A nanobody against a Luteibacter YraN family protein

The starting design was a 117-residue nanobody modelled against one helical face and the neighbouring strands of a YraN family protein from Luteibacter. Nothing here was measured: the structures and binding effects are all computational predictions. Residues are numbered sequentially along each chain, not by an antibody scheme.

Target: MHENIRSTLARRVIGDRYEDAARLYLEDHGLRFVRANFLCRFGEVDLVMLEREVLVFIEVRYRRSGSYGGALASVTKAKQQRLISTAHVWFAAHPWDAGRPCRFDVMAFEGDTVEWVRGAFDA

Starting design: DVQLVESGGGVVQPGGSLRLSCVASGYSVDDLLTGWYRQAPGKEREKVAHILPVNITEYADSAKGRFTISRDESKNTVYLQMNSLRPEDTAAYYCRAHSARLNRSYWGQGTLVTVSS

Predicted starting complex, target first:
């Protein structure tokens, strides 16, 4: 009847670790944390951060070694559009940020390595 | 109640090696950033190395190629293997844990490393 609650919690713990790792990595590289897990009806953004004046929307991905295509290829066109739509909701909800340039980054963890693709796609 | 206990410091000649240990309690070393800072007398505390959740490691320039950070989940311990030690590595070494979610750091009491002839 009810599925394995421990398995669902384990997936959340693993995902939380990767999101925390992404945030900590980016902070160590000079970005400032704004928000985690911004959710709206059109989609979600894993991290919102600032690099100087630029509002950076970040998708965090993780997978086992040997995946094809690298970090950028792992974000489908449909996911890109949902991220773009979610960013528009962000600006509507935070007028103080209106006029800031923005960009979309991908942080991909594979095994014991991370790939940070700055400006992975355009709005 | 996060607690961090460092050990493994001592006196060593230039070119020697030491392994520092940081035994953690109150959290899993898989869940928080854990790392090493050092402070020489009269100087500011500086980062040496850290390991993030998910085994991503980063090193200060002064440590690259000579020091290795690692963790042993089964002992809830983070290690700093220090090779090719130099007199300028002389400092008190502190273990730090940092929670992104709480935006909070925890520190150990430190272990002394002296590199001299």
């Amino acid at each position: 009847m009810h599925e394995n609650i421990r398995s669902t919690l384990a997936r959340r713990v693993i995902g939380d670790r990767y999101e925390d790792a992404a945030r900590l990595y980016l902070e160590d590289h000079g970005l400032r944390f704004v928000r985690a897990n911004f959710l709206c009806r059109f989609g979600e953004v894993d991290l919102v951060m600032l690099e100087r004046e630029v509002l950076v929307f970040i998708e965090v991905r993780y997978r086992r070694s040997g995946s094809y295509g690298g970090a950028l290829a792992s974000v489908t066109k449909a996911k890109q559009q949902r991220l773009i739509s979610t960013a528009h909701v962000w600006f509507a909800a935070h007028p103080w940020d209106a006029g800031r340039p923005c960009r979309f980054d991908v942080m991909a963890f594979e095994g014991d390595t991370v790939e940070w693709v700055r400006g992975a796609f355009d709005a | 109640d996060v607690q961090l206990v460092e050990s493994g410091g001592g006196v060593v000649q230039p070119g020697g090696s030491l392994r520092l240990s940081c035994v953690a309690s109150g959290y899993s070393v898989d869940d928080l950033l854990t790392g090493w800072y050092r402070q020489a007398p009269g100087k500011e505390r500086e980062k040496v190395a850290h390991i993030l959740p998910v085994n991503i490691t980063e090193y200060a320039d002064s440590a690259k190629g000579r020091f290795t950070i690692s963790r042993d989940e089964s002992k809830n311990t983070v290690y700093l293997q220090m090779n090719s030690l130099r007199p300028e590595d002389t400092a008190a070494y502190y273990c730090r844990a940092h929670s992104a979610r709480l935006n909070r750091s925890y520190w150990g009491q430190g272990t002394l490393v002296t590199v001299s002839s």

The binder's CDR2 supplied most of the nonpolar contact. Leu52, Pro53 and Val54 lay along the target's helix from Arg17 to Tyr25, while Ile56 rested on the target's Phe109 and Asp112 to Val114. The binder's Leu33 and Ala100 both touched the target's Leu24. Salt bridges ran from the binder's Asp31 to Arg17, from Arg101 to Asp16 and Asp20, and from the framework residue Lys47 to Asp28.

1. When introduced into this binder, alanine in place of Val54 and glutamine in place of Glu58 greatly impaired predicted binding. Valine had touched the target's Arg17, Tyr18 and Phe109, whereas alanine reached only Tyr18. Glutamine removed a negative charge near the target's Asp28 but only grazed Tyr25, against which glutamate had rested. Lost packing at either site could have been responsible.

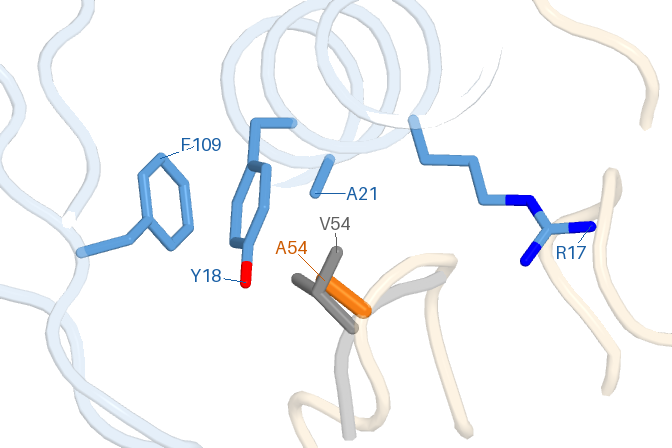
Alanine in place of Val54 near the target's Arg17, Tyr18, Ala21 and Phe109, with the old side chain gray, the new one orange and the target's residues blue. In every panel, a dashed line is a polar contact in that particular model; the text follows the consensus of the predictions, so the two can differ.

2. Arginine in place of His98 was evaluated next, and the prediction was favorable. Histidine had hardly reached the target's Leu24. The longer arginine lay against it and formed a salt bridge with the target's Glu27, which apparently outweighed the nearby positive charge of Arg23. This mutant became the running best.

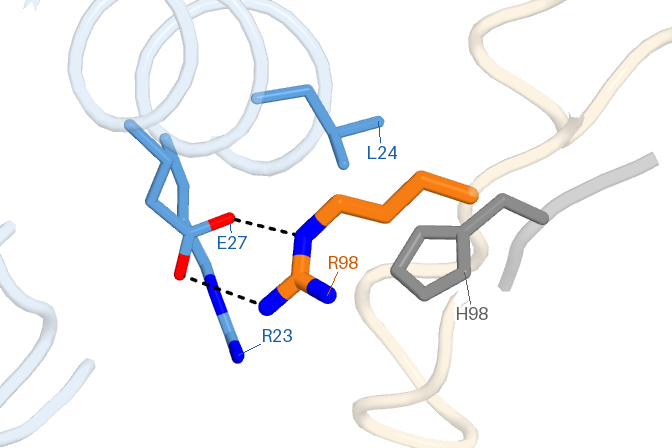
Arginine in place of His98, beside the target's Arg23, Leu24 and Glu27.

3. With alanine in place of Ile56 and aspartate in place of Ala100, predicted binding worsened. Ala56 no longer reached the target's Asp112 and Thr113. Asp100 brought a negative charge close to the target's Asp20, a likely source of repulsion, and the backbone hydrogen bond to Arg23 disappeared. Contacts gained elsewhere did not make up the difference.

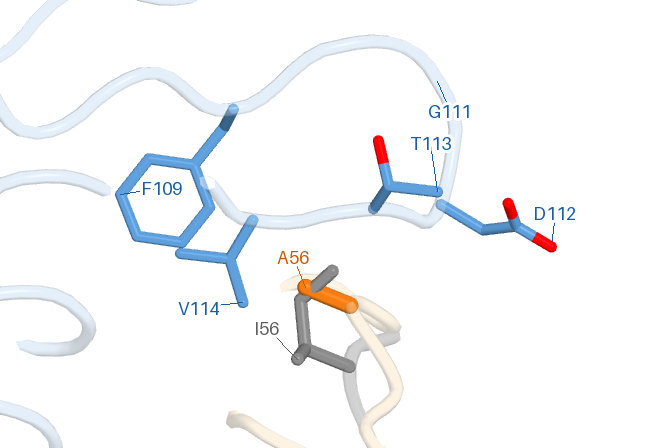
Alanine in place of Ile56, by the target's Phe109 and Gly111 to Val114.

4. With glutamate in place of Leu52 and aspartate in place of Asn103, the modelled association seemed to deteriorate. Glu52 still lay against the target's Tyr25 and added a hydrogen bond to its backbone, but placing a carboxylate on this largely nonpolar patch probably carried a desolvation cost. Asp103 lost asparagine's hydrogen bond to the target's Arg23, despite having the complementary charge.

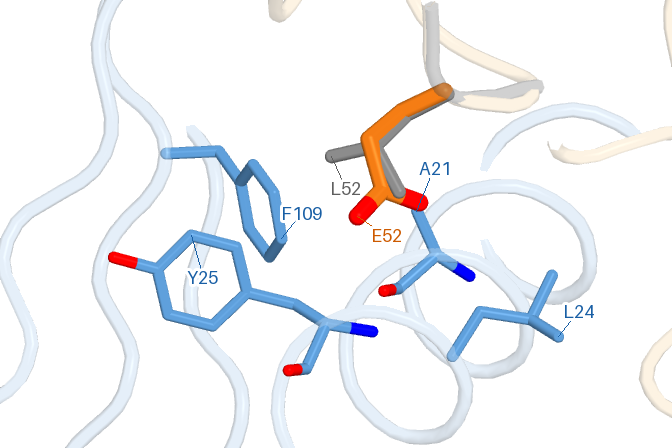
Glutamate in place of Leu52, near the target's Ala21, Leu24, Tyr25 and Phe109.

5. The mutant with glycine in place of Asn55 was compared with the running best, and its predicted binding was judged equivalent. Asparagine had only brushed the target's Asp112, and glycine made no lasting contact, so there seemed little to lose. Asn55 was retained.

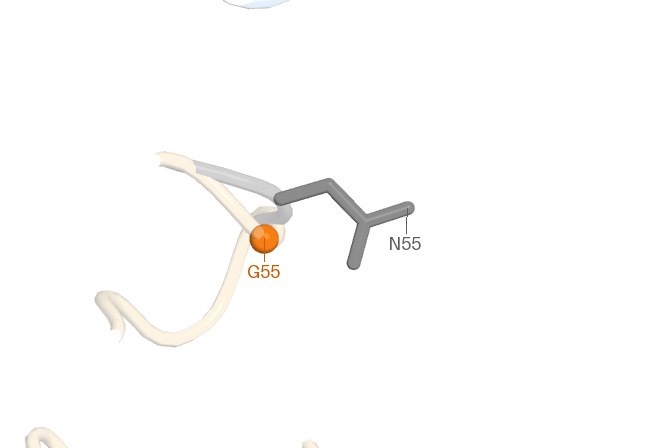
Glycine in place of Asn55, with no target residue close enough to be drawn.

6. Tyrosine went in place of Asp31 and phenylalanine in place of Val54, and the computed outcome was an improvement. Tyr31 traded a salt bridge with the target's Arg17 for packing against it. Phe54 kept the target's Tyr18 and Ala21, gave up Phe109 and also met Arg17. Aromatic rings suit arginine's flat guanidinium group and aliphatic stem, which may explain the gain, though neither mutation was tested alone. Both entered the running best.

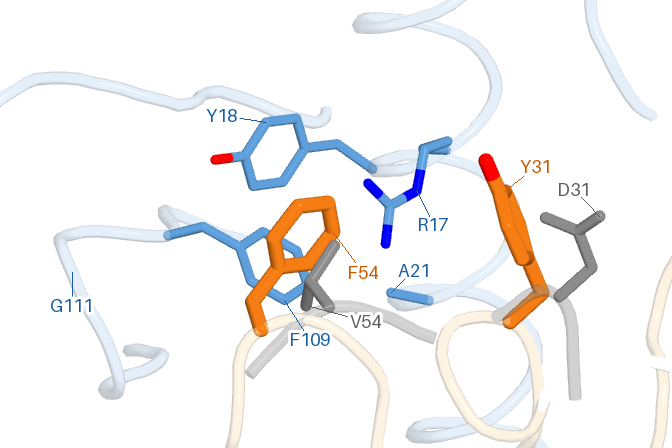
Tyrosine in place of Asp31 and phenylalanine in place of Val54, around the target's Arg17, Tyr18 and Ala21.

7. Introducing tyrosine in place of Arg98 and leucine in place of Ala100 severely impaired predicted binding. The complex could not be modelled reliably, so the new contacts were unknown. Tyrosine could not have kept the salt bridge to the target's Glu27, and leucine may have been too bulky where alanine sat against the target's Asp20, Arg23 and Leu24.

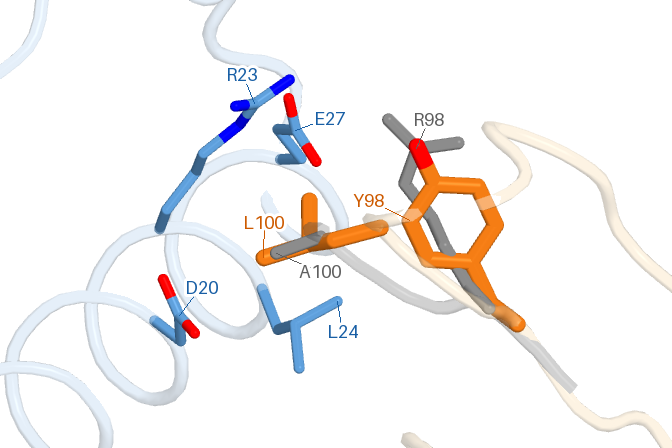
Tyrosine in place of Arg98 and leucine in place of Ala100, near the target's Asp20, Arg23, Leu24 and Glu27.

8. For asparagine in place of Ile56, the computed call was neutral. Isoleucine had covered the target's Phe109, Asp112, Thr113 and Val114. Asparagine kept only the packing on Val114 but hydrogen-bonded to the backbone of Asp112, apparently an even exchange. The running best kept isoleucine.

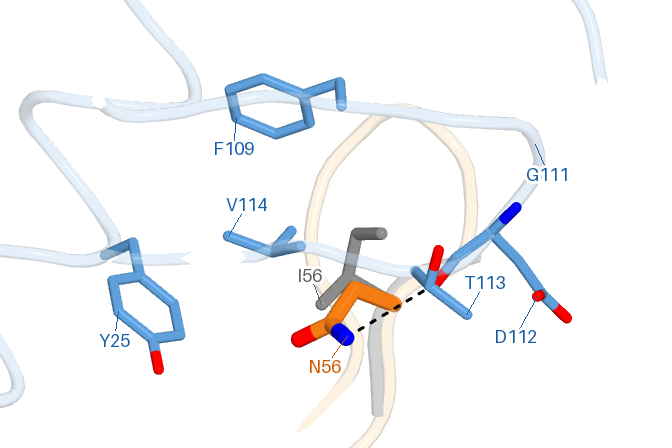
Asparagine in place of Ile56, beside the target's Phe109 and Gly111 to Val114.

9. Predicted binding with tryptophan in place of Phe54 and tyrosine in place of Ala100 worsened sharply. No trustworthy binding mode emerged. Both original side chains had sat directly against the target's helix, so either larger ring might have crowded it. This was another setback involving a bigger residue at position 100, but again it had not changed alone.

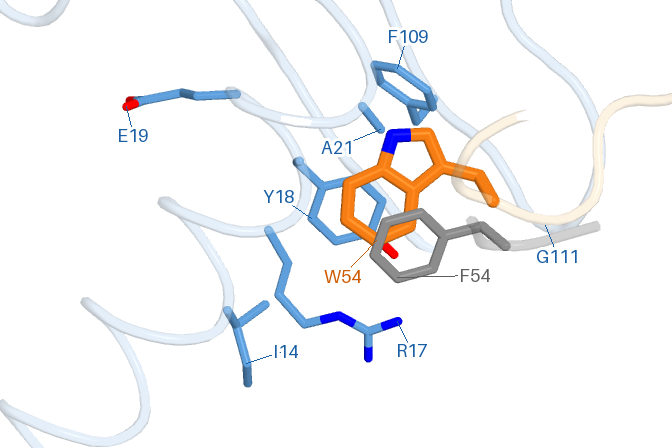
Tryptophan in place of Phe54, laid onto the earlier design's pose near the target's Arg17, Tyr18, Ala21 and Phe109.

10. With lysine in place of Leu33 and asparagine in place of Arg101, the modelled association seemed to deteriorate greatly. Lys33 stayed against the target's Leu24 and formed a salt bridge with Asp28, while the binder's His50 lost its hydrogen bond to that aspartate. Asn101 scarcely reached the target's Asp20, giving up arginine's salt bridges to it and to Asp16. Leaving this acidic pair unmatched was a plausible cause, though the lysine may have contributed.

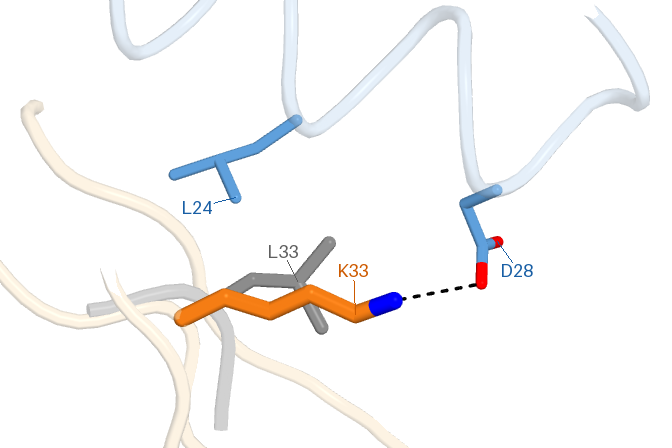
Lysine in place of Leu33, beside the target's Leu24 and Asp28.

11. Set against the running best, glutamate in place of Phe54 was predicted to bind worse. It formed a salt bridge with the target's Arg17 and still touched Tyr18, but both it and the binder's Pro53 lost contact with the target's Ala21. The charge pair apparently could not replace the ring's broad nonpolar surface.

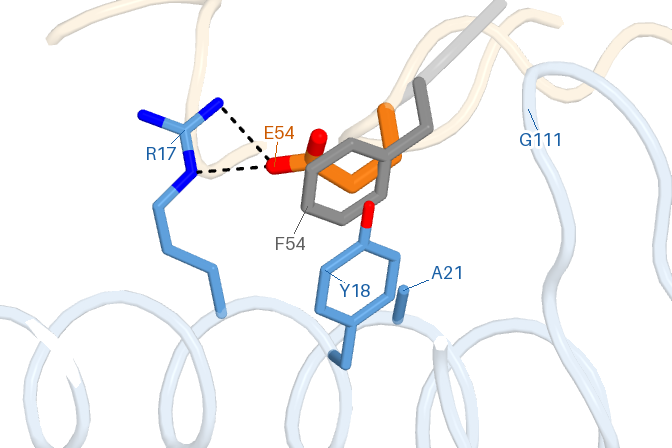
Glutamate in place of Phe54, near the target's Arg17, Tyr18 and Ala21.

12. Isoleucine went in place of Asn55 and arginine in place of Asn103, and the computed outcome was a decline. Ile55 remained as marginal to the target's Asp112 as asparagine had been. Arg103 lost the hydrogen bond to the target's Arg23, and the binder's Arg101 lost its salt bridge to Asp16. The contact changes thus pointed toward CDR3, without proving it responsible.

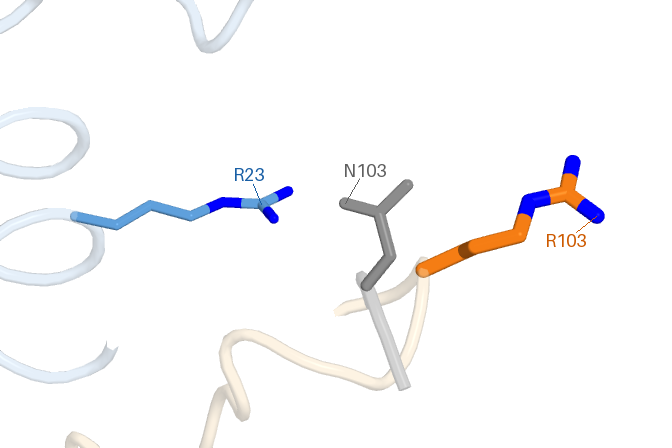
Arginine in place of Asn103, with the target's Arg23.

13. Once introduced, aspartate in place of Phe54 and glutamine in place of Asn103 greatly impaired predicted binding. The short aspartate touched the target's Tyr18 and Phe109 but left Arg17 and Ala21. Glutamine, although chemically close to asparagine, did not keep the hydrogen bond to the target's Arg23, suggesting that side-chain length mattered there. The binder's Glu58 also lost a hydrogen bond to the target's His29.

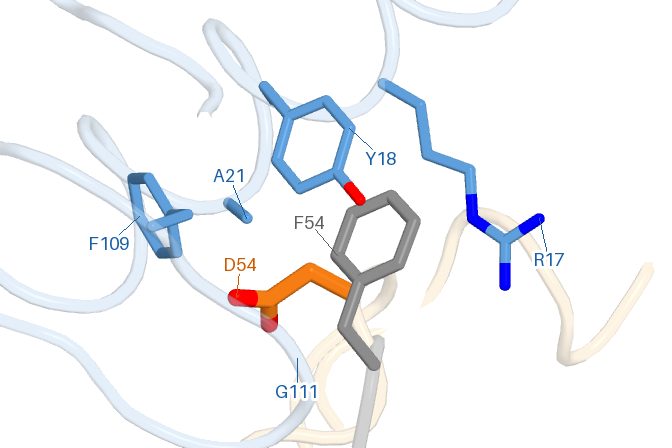
Aspartate in place of Phe54, near the target's Arg17, Tyr18, Ala21 and Phe109.

14. Leucine in place of Phe54 was evaluated, and the prediction was unfavorable. Of the ring's partners on the target, leucine kept only Tyr18, and the binder's Pro53 again slipped off Ala21. Hydrophobicity alone seemed insufficient: the site apparently needed phenylalanine's reach and flat shape.

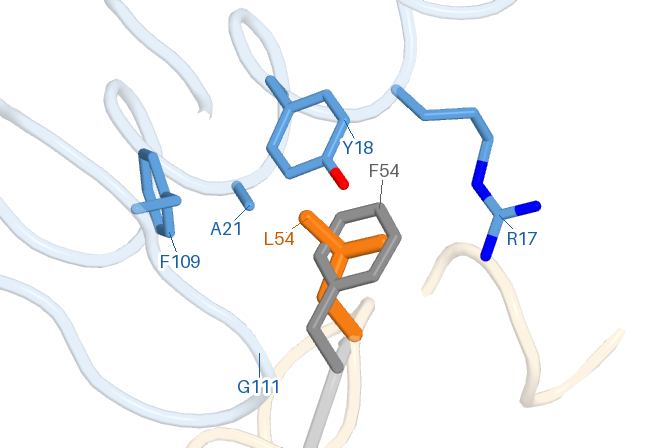
Leucine in place of Phe54, near the target's Arg17, Tyr18, Ala21 and Phe109.

15. With proline in place of Leu52 and leucine in place of Ile56, predicted binding worsened considerably. Proline lost leucine's contacts with the target's Ala21 and Tyr25, while Leu56 let go of only Phe109. The binder's Phe54 also left the target's Arg17, and Glu58 lost a hydrogen bond to Tyr25. These wider losses suggested that proline had distorted CDR2, though it was not tested alone.

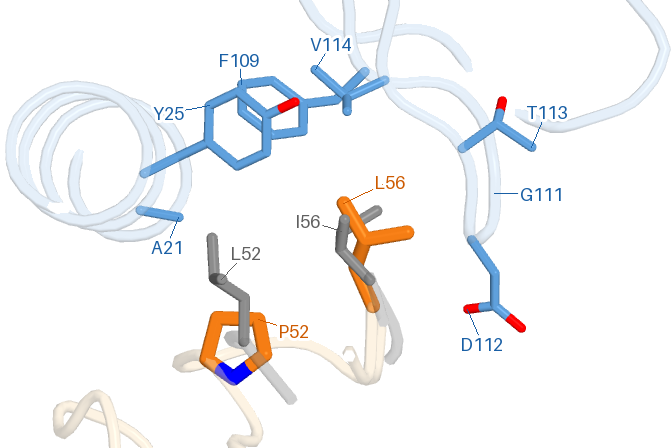
Proline in place of Leu52 and leucine in place of Ile56, near the target's Ala21, Tyr25, Phe109 and Asp112 to Val114.

16. With phenylalanine in place of Leu52 and aspartate in place of Ser105, the modelled association seemed to improve. Leucine had touched the target's Ala21 and Tyr25, whereas the ring spread across Leu24, Tyr25 and Asp28. Neither serine nor aspartate at 105 made lasting contact with the target, so the ring was the likelier source of the gain, although the two were not separated. Both were carried forward.

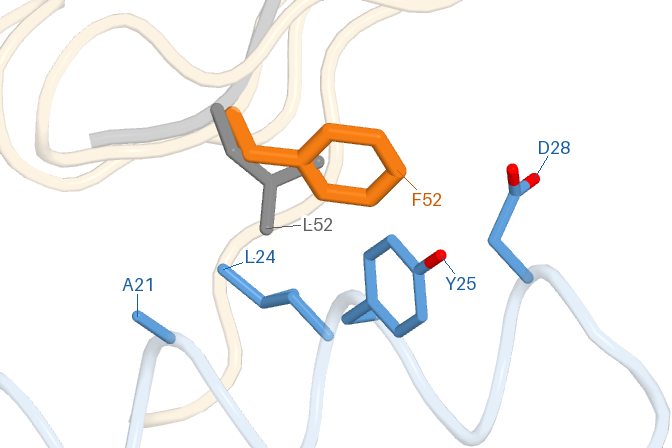
Phenylalanine in place of Leu52, among the target's Ala21, Leu24, Tyr25 and Asp28.

That mutant was the best overall, differing from the start by Tyr31, Phe52, Phe54, Arg98 and Asp105. Its interface was modelled with confidence, and its predicted binding was far better than the starting design's.

Final design: DVQLVESGGGVVQPGGSLRLSCVASGYSVDYLLTGWYRQAPGKEREKVAHIFPFNITEYADSAKGRFTISRDESKNTVYLQMNSLRPEDTAAYYCRARSARLNRDYWGQGTLVTVSS

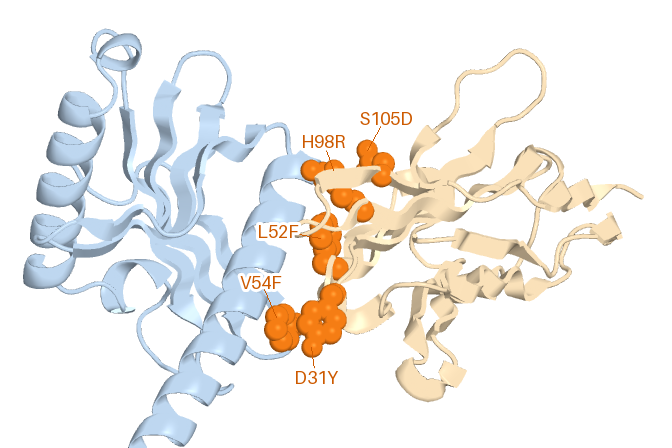
The final complex, with the target pale blue, the binder pale orange and the side chains that differ from the start as orange spheres.

Taken together, the predictions favored aromatic cover along the target's helix, flanked by positive residues facing its acidic side chains. The clearest evidence, from single mutations, was for the binder's Phe54 over the target's Arg17, Tyr18 and Ala21, and for Arg98 reaching Leu24 and Glu27. Paired mutations supported the binder's Tyr31 on the target's Arg17, Phe52 on Leu24 and Tyr25, Arg101 opposite Asp20, a small Ala100 against the helix and Asn103 hydrogen-bonded to Arg23. Binder position 56 accepted either isoleucine's packing or asparagine's hydrogen bond, and position 55 tolerated glycine.

The predictions argued against smaller or acidic residues at binder position 54 and, less certainly, against tryptophan there, glutamate or proline at 52, bulk or negative charge at 100, and loss of either arginine at 98 or 101. A new salt bridge was not in itself enough: the one favored on its own came with added packing.